Interface edits in a helical minibinder against a LysR family transcriptional regulator

Target sequence, from a gammaproteobacterial DNA-binding regulator of the LysR family: MNNLTQFDLKLLQVFRTVVECGGFTAAETSLNITRSTISIHIANLEQRLKLRLCHRGRQGFALTQEGQQIYNGILQLGEAQQHFSRLVASLDNQLSGELVVLSSDQLPPSRLSWLAKVIDRLAEVAPELELCLDTAPLQHIELAMLRDEAHLGLMPGYRQIDGLSYQPLFSTPIYLCCAQGHPLFERPDAEIDDALLASYPAIYPGVDIDPAGRAQLQKLTPKAKAYQFDTRLALLLSGRYLGYLPEELAKPYQQTAQGPRLRFIKPQHYQYAFRQSLVRKQNPKEQTKVQLAFELFHAMMDS

Starting minibinder, 67 residues: SRRRRRVARILERLAPRASSAVERRIRESLYGLLAVAEQLLDAGTPRSLAQAERILDVIERILDERR

The predicted pose of the binder on its target:
Amino acid sequence: MNNLTQFDLKLLQVFRTVVECGGFTAAETSLNITRSTISIHIANLEQRLKLRLCHRGRQGFALTQEGQQIYNGILQLGEAQQHFSRLVASLDNQLSGELVVLSSDQLPPSRLSWLAKVIDRLAEVAPELELCLDTAPLQHIELAMLRDEAHLGLMPGYRQIDGLSYQPLFSTPIYLCCAQGHPLFERPDAEIDDALLASYPAIYPGVDIDPAGRAQLQKLTPKAKAYQFDTRLALLLSGRYLGYLPEELAKPYQQTAQGPRLRFIKPQHYQYAFRQSLVRKQNPKEQTKVQLAFELFHAMMDS
Amino acid sequence: SRRRRRVARILERLAPRASSAVERRIRESLYGLLAVAEQLLDAGTPRSLAQAERILDVIERILDERR
């Protein structure tokens, strides 16, 4: 186990109670859950730690040597948790003021539905929050979070910096496109290869990106810079450039009343995943607010 | 107490193993939300108790919607 999660902490607390009560049955009253539920939680903990913590059977409950060491560690952890709880109790309303969430790029339509659910839940649980949702350049987001000026970032996680925590959230398929009027628009896929693509001007994001995306972009000849997908789309629709665009943003242009305006070029071959993480400062000033929002963003993600 | 009994019922609903990577991620997030709610219950002020109850409401709704 490399990192302790809230899931792990809860399972450790169940184990602590079982130890202090002297068995699974004895812990039922203290935990207000059934022995069978306790047993499942302990099994989950043992699987997470890759350790056997206790023996159970006809001879009763007993700790293993590893179980005793884990129990002692839980006691130390419990003292730290109590200090944190006292800090929370001494603070005013921690679920008020601004919640600032910055995204490095435009979200595809399917992710707007997810974000709307998150917003609804945030308004339900923390109605005093002023939600501040916006886009910003990647480096700005990183600096803003490190300075406690932003609480969460939706951004790529391939390049991680010290002081921030990155949790993969979703990926978006992204394909090479061109628009009506481009020389390749009517060209059959069978006639298109890397050499032909390199002979036409292409759009690049102007910042470093994930290795798979970099490998695809290296096949092209950069002539225009656009990181945001909406400005990239404008360059594509001019008919003068090749460029990568998320499928969902391209789709309305693949069939219009005047026929197709965009096409994908060999999409099985010229594609990569645009991967985004949910990012937060490791030790934020407003820890309860950040933790609540972080968990809601993840809990509402269906995929 | 009544709030602690809600926590216990949620723990019972979270105990079964998730059937997929997506379900496991969601359950881990629900444990995280529950931890925030418990911290607010421990703080014990009228405001923090109200905030905890709203978080517990959301956890239960997410669990209900996924059955």

The binder has three helices. Helix 2 lies along the target's C-terminal stretch from Gln291 to Ser303, while helix 3 spans that stretch, the target helix bearing Arg121, Glu124 and Val125, and the loop holding Asn93 and Leu95. Helix 1 and part of helix 2 also meet the target's N-terminal region. All structures and outcomes here are computational predictions, untested by experiment. Each candidate edits the best binder so far, called the reference, and is compared with it.

1. Editing Ile26 to Val and Arg61 to Lys is predicted to be beneficial. Ile26 only grazes target Ala299 and Met301, whereas the smaller valine settles against Ala299. On helix 3, Lys61 keeps the salt bridge to target Glu124 and adds packing against it, though it still sits near the positive target Arg121. Either closer fit could account for the gain, and both edits are carried forward.

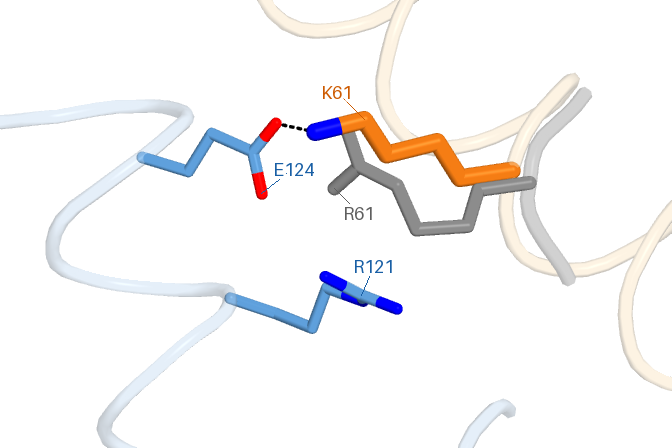
Arg61 to Lys, with the old side chain in gray, the new one in orange, and target Arg121 and Glu124 in blue. Throughout, dashed lines are the polar contacts of just the one model drawn; the text goes by what most predictions agree on, which may be fewer bonds.

2. Ile10 to Val is predicted to be neutral. Neither side chain at this helix 1 position makes a lasting contact with the target, so removing a methyl group plausibly matters little. The reference is unchanged.

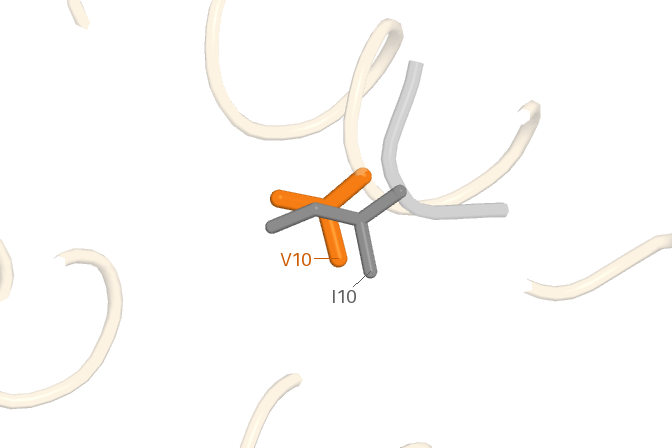
Ile10 to Val, with no target residue near enough to draw.

3. The candidate with Arg54 to Ser and Ile55 to Trp is a poorer predicted binder. Arg54 hydrogen-bonds to the backbone of target Val125 and rests against Val125 and Pro127, while the short serine scarcely reaches the target. Trp55 keeps isoleucine's contacts with target Val125 and Leu292. Losing the arginine's hold is a likely cost, although tryptophan's bulk may contribute. Neither edit is kept.

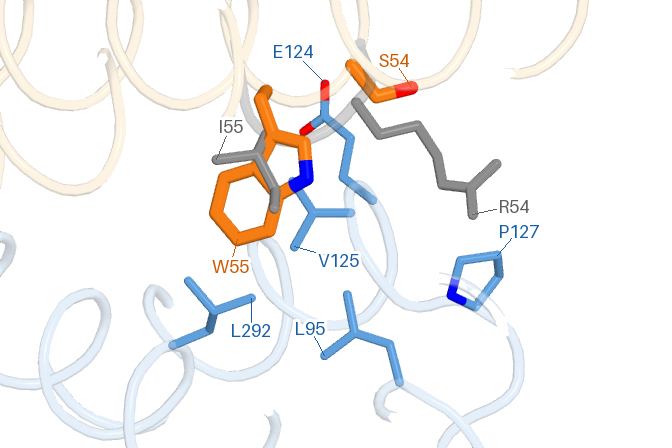
Arg54 to Ser and Ile55 to Trp, with target Leu95, Glu124, Val125, Pro127 and Leu292.

4. Glu23 to Ala with Arg47 to Asn leaves the prediction essentially unchanged. Position 23 has no consistent target partner in either form. Asn47 replaces arginine's packing against target Asn93 with a hydrogen bond, while binder Arg54 loses its bond to the target Val125 backbone. These changes may offset each other, and the reference stands.

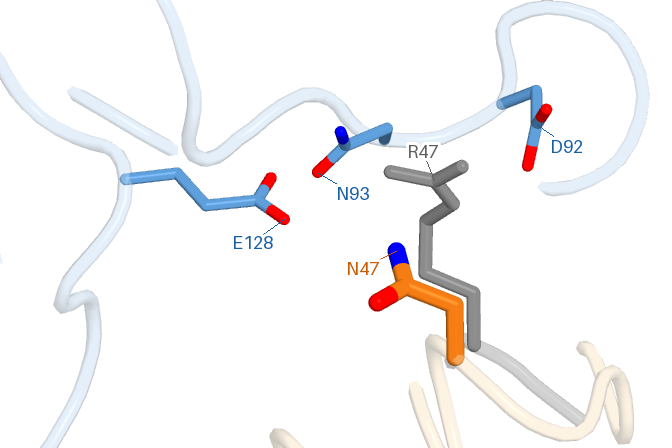
Arg47 to Asn beside target Asp92, Asn93 and Glu128.

5. Together, Ser29 to Arg, Ile55 to Leu and Val58 to Tyr are computed to be strongly unfavorable. In the reference, Ser29 lies against target Glu295, His298 and Ala299, Ile55 against target Val125 and Leu292, and Val58 against target Arg121, Glu124 and Val125. The candidate cannot be placed reliably, so its contacts are unknown. Crowding by the much larger arginine and tyrosine is plausible, but no edit is isolated. All are discarded.

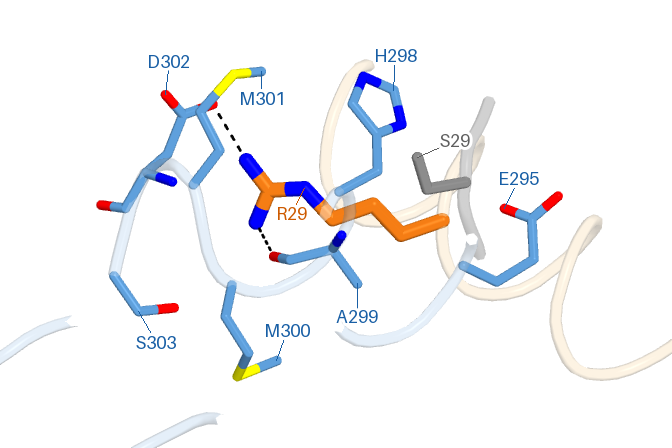
Ser29 to Arg, with target Glu295 and His298 through Ser303.

6. Ser29 to Gly gives a better predicted binder. Serine presses on target Glu295, His298 and Ala299, whereas glycine only brushes them, and the neighboring binder Leu30 now meets target Ala299. Although glycine usually costs helix stability, removing the side chain may let these two helices sit closer. This candidate becomes the reference.

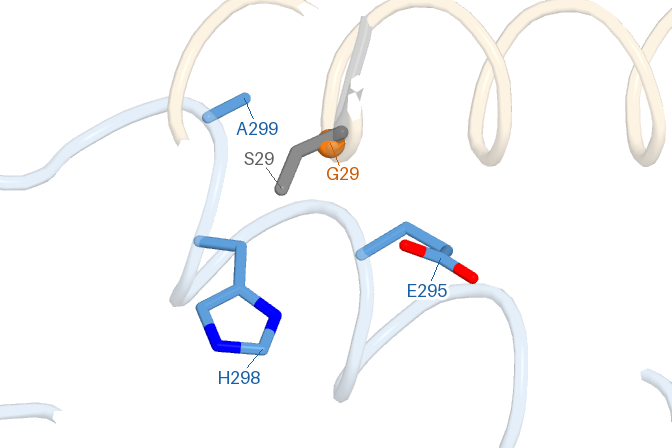
Ser29 to Gly opposite target Glu295, His298 and Ala299.

7. The combination of Arg25 to Glu, Val36 to Tyr and Thr45 to Asp is predicted to be deleterious. Glu25 stays against target Met301 and adds hydrogen bonds to target Gln167 and His298. Tyr36 keeps target Leu292 but trades Gln291 for Thr288, and loop position 45 loses a faint contact with target Ser90. The binder shifts, and helix 3 gives up contacts with target Asn93 and Val125, which may outweigh the new bonds. The reference is retained.

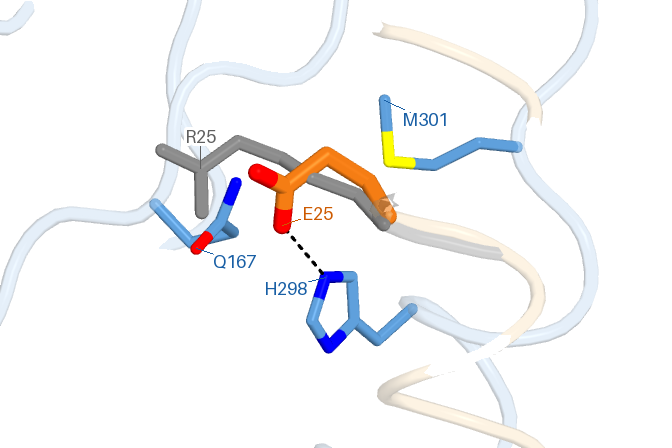
Arg25 to Glu with target Gln167, His298 and Met301, the old binder overlaid on the new pose.

8. Val26 to Gly with Gly29 to Ser is computed to be unfavorable. Gly26 loses valine's packing against target Ala299 and merely skims target Asp302. Ser29 again contacts target His298 and Ala299, the binder moves, and its Leu30 leaves Ala299. This suggests that nonpolar cover of that alanine matters, though the edits' effects cannot be separated. Both are dropped.

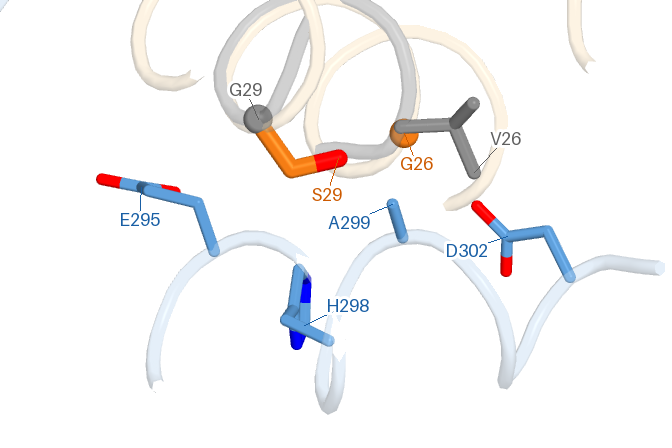
Val26 to Gly and Gly29 to Ser with target Glu295, His298, Ala299 and Asp302, the old binder overlaid on the new pose.

9. Val58 to Asp is predicted to be strongly deleterious. Valine sits among target Arg121, Glu124 and Val125, and with aspartate no dependable binding arrangement emerges. The likely explanation is that this spot, despite its charged residues, offers mostly side-chain carbon. A carboxylate there would have to shed water next to the negative Glu124. Val58 stays.

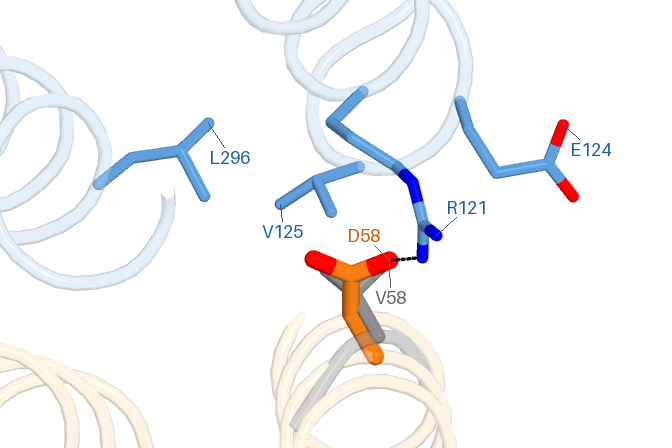
Val58 to Asp among target Arg121, Glu124, Val125 and Leu296.

10. Pairing Ile10 to Val with Arg25 to Thr is computed to be favorable. Where Arg25 rests on target Met301, Thr25 lies against both His298 and Met301, and binder Val26 also gains contact with that methionine. Val10 still has no regular target partner. Since its edit alone is neutral in candidate 2, on an earlier reference, the compact threonine probably supplies the gain. Both edits enter the reference.

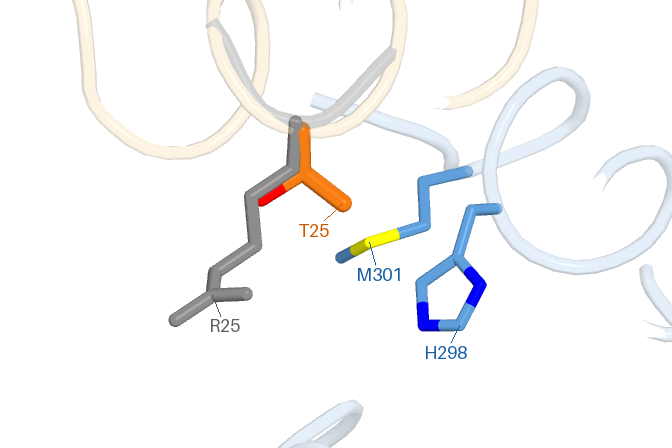
Arg25 to Thr with target His298 and Met301, the old binder overlaid on the new pose.

11. With Val22 to Lys and Leu33 to Glu, the candidate is a far poorer predicted binder. In the reference, Val22 contacts target Met301 and Ser303, and Leu33 contacts target Glu295 and Leu296. The edited binder docks differently, with Lys22 glancing off target Tyr204 and Glu33 forming a hydrogen bond to target Gln139 and a salt bridge to Arg159. Charges on the nonpolar face of helix 2 presumably spoil the original fit. Neither edit is adopted.

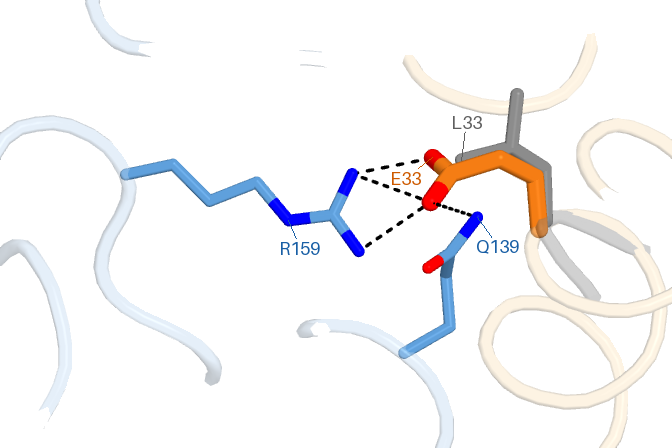
Leu33 to Glu with target Gln139 and Arg159, the old binder overlaid on the new pose.

12. Ala35 to Leu, Val58 to Met and Glu65 to Asp are jointly predicted to be deleterious. Leu35 loses alanine's contact with target Gln6, while Asp65 preserves the salt bridge to target Arg121. Met58 reaches target Leu296 but leaves Glu124, and nearby binder Arg54 and Lys61 stop packing against target Pro127 and Glu124, respectively. The longer methionine may unseat helix 3, though the other edits could share the cost. The reference stands.

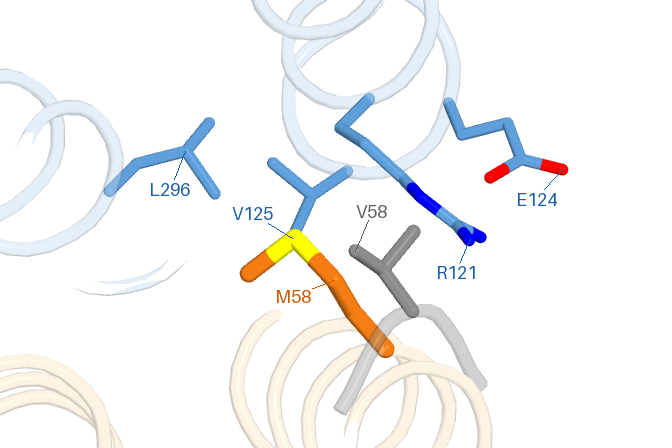
Val58 to Met among target Arg121, Glu124, Val125 and Leu296.

13. Arg47 to Ala with Val58 to Leu is computed to be highly unfavorable. Alanine forfeits both the packing against target Asn93 and the salt bridge that Arg47 makes to target Glu128 in this reference. Leu58 keeps target Arg121 and Val125, but neither it nor binder Lys61 packs against Glu124, echoing the methionine candidate. Either loss could matter, and both edits are set aside.

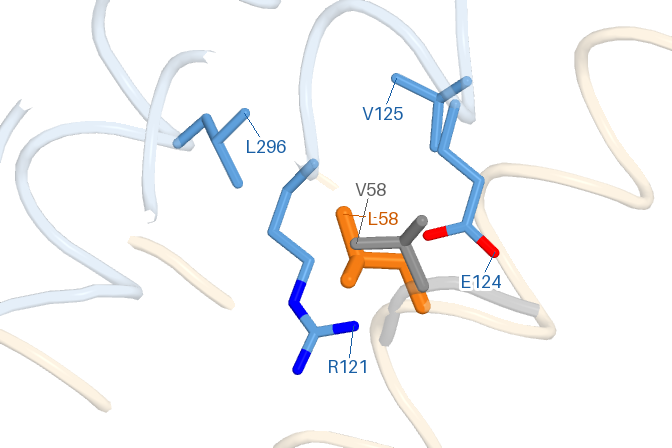
Val58 to Leu among target Arg121, Glu124, Val125 and Leu296.

14. Gly29 to Ile, Val58 to Asp and Lys61 to Gln yield a much poorer predicted binder. The complex is too uncertain for new contacts to be read. Asp58 could suffice, given candidate 9. In addition, isoleucine puts bulk where glycine faces target Glu295, His298 and Ala299, and glutamine lacks the charge for lysine's salt bridge to target Glu124. None is carried forward.

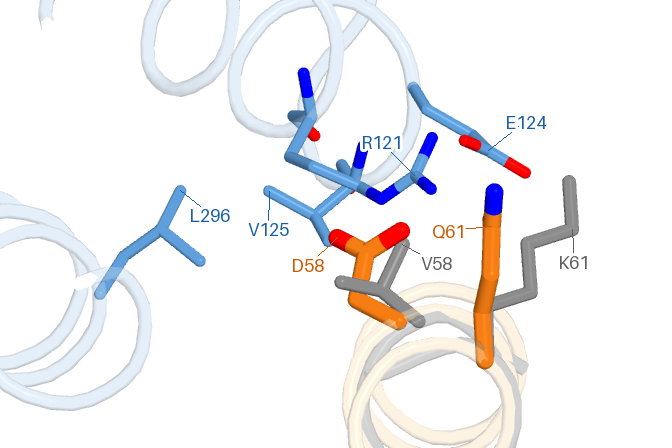
Val58 to Asp and Lys61 to Gln with target Arg121, Glu124, Val125 and Leu296, the candidate overlaid on the earlier design's pose.

15. Editing Leu40 to Phe, Ala43 to Glu and Gln51 to Tyr is predicted to be beneficial. Leu40 hardly reaches target Leu95, whereas Phe40 lies against both Leu95 and Thr288. Glu43 exchanges alanine's marginal contact with target Ala89 for a hydrogen bond to target Gln94. Tyr51 keeps glutamine's bond to target Asn93 and its contact with Leu95, adding packing against Asn93 and a hydrogen bond to target Glu128. The aromatic rings appear to fill space around the target loop, but no single edit can be credited. All three are kept.

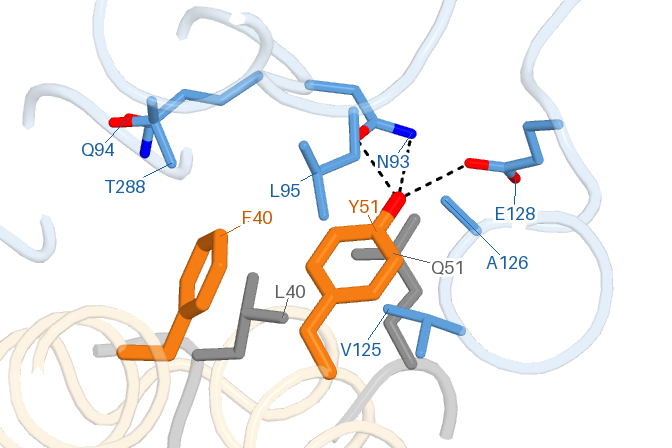
Leu40 to Phe and Gln51 to Tyr, with target residues including Asn93, Gln94, Leu95, Glu128 and Thr288.

Candidate 15 is the best design overall and a far better predicted binder than the start. It carries Val10, Thr25, Val26, Gly29, Phe40, Glu43, Tyr51 and Lys61. Its confidently modelled interface rests on helices 2 and 3 and no longer includes the target's N-terminal region.

Final sequence: SRRRRRVARVLERLAPRASSAVERTVREGLYGLLAVAEQFLDEGTPRSLAYAERILDVIEKILDERR

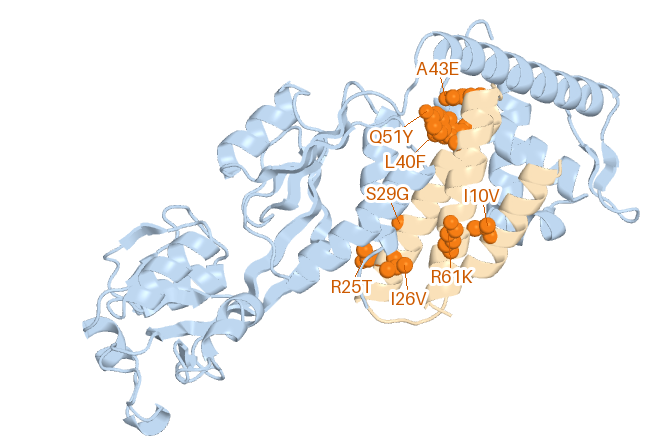
The final complex, with the target in pale blue, the binder in pale orange and side chains that differ from the start as orange spheres.

Against the target's C-terminal stretch, the predictions favor a compact, largely nonpolar face on binder helix 2: Val22, Thr25 and Val26 around target Met301, Leu30 on target Ala299, and Leu33 and Val36 on target Leu296 and Leu292. Binder position 29 does best with no side chain. At the target loop from Asn93 to Leu95, they favor binder Phe40, Glu43 and Tyr51 as a set, combining aromatic packing with hydrogen bonds.

On binder helix 3, the favored pattern is the branched, nonpolar Ile55 and Val58 against target Val125. Long polar side chains flank them, with binder Arg47, Arg54, Lys61 and Glu65 reaching target Asn93, the Val125 backbone, Glu124 and Arg121, respectively. The clearest thing to avoid is aspartate at binder position 58. On the weaker evidence of combined edits, the predictions also disfavor larger residues at 29 and 58, charges at 22 and 33, and cutting 26, 47 or 54 down to a very small residue.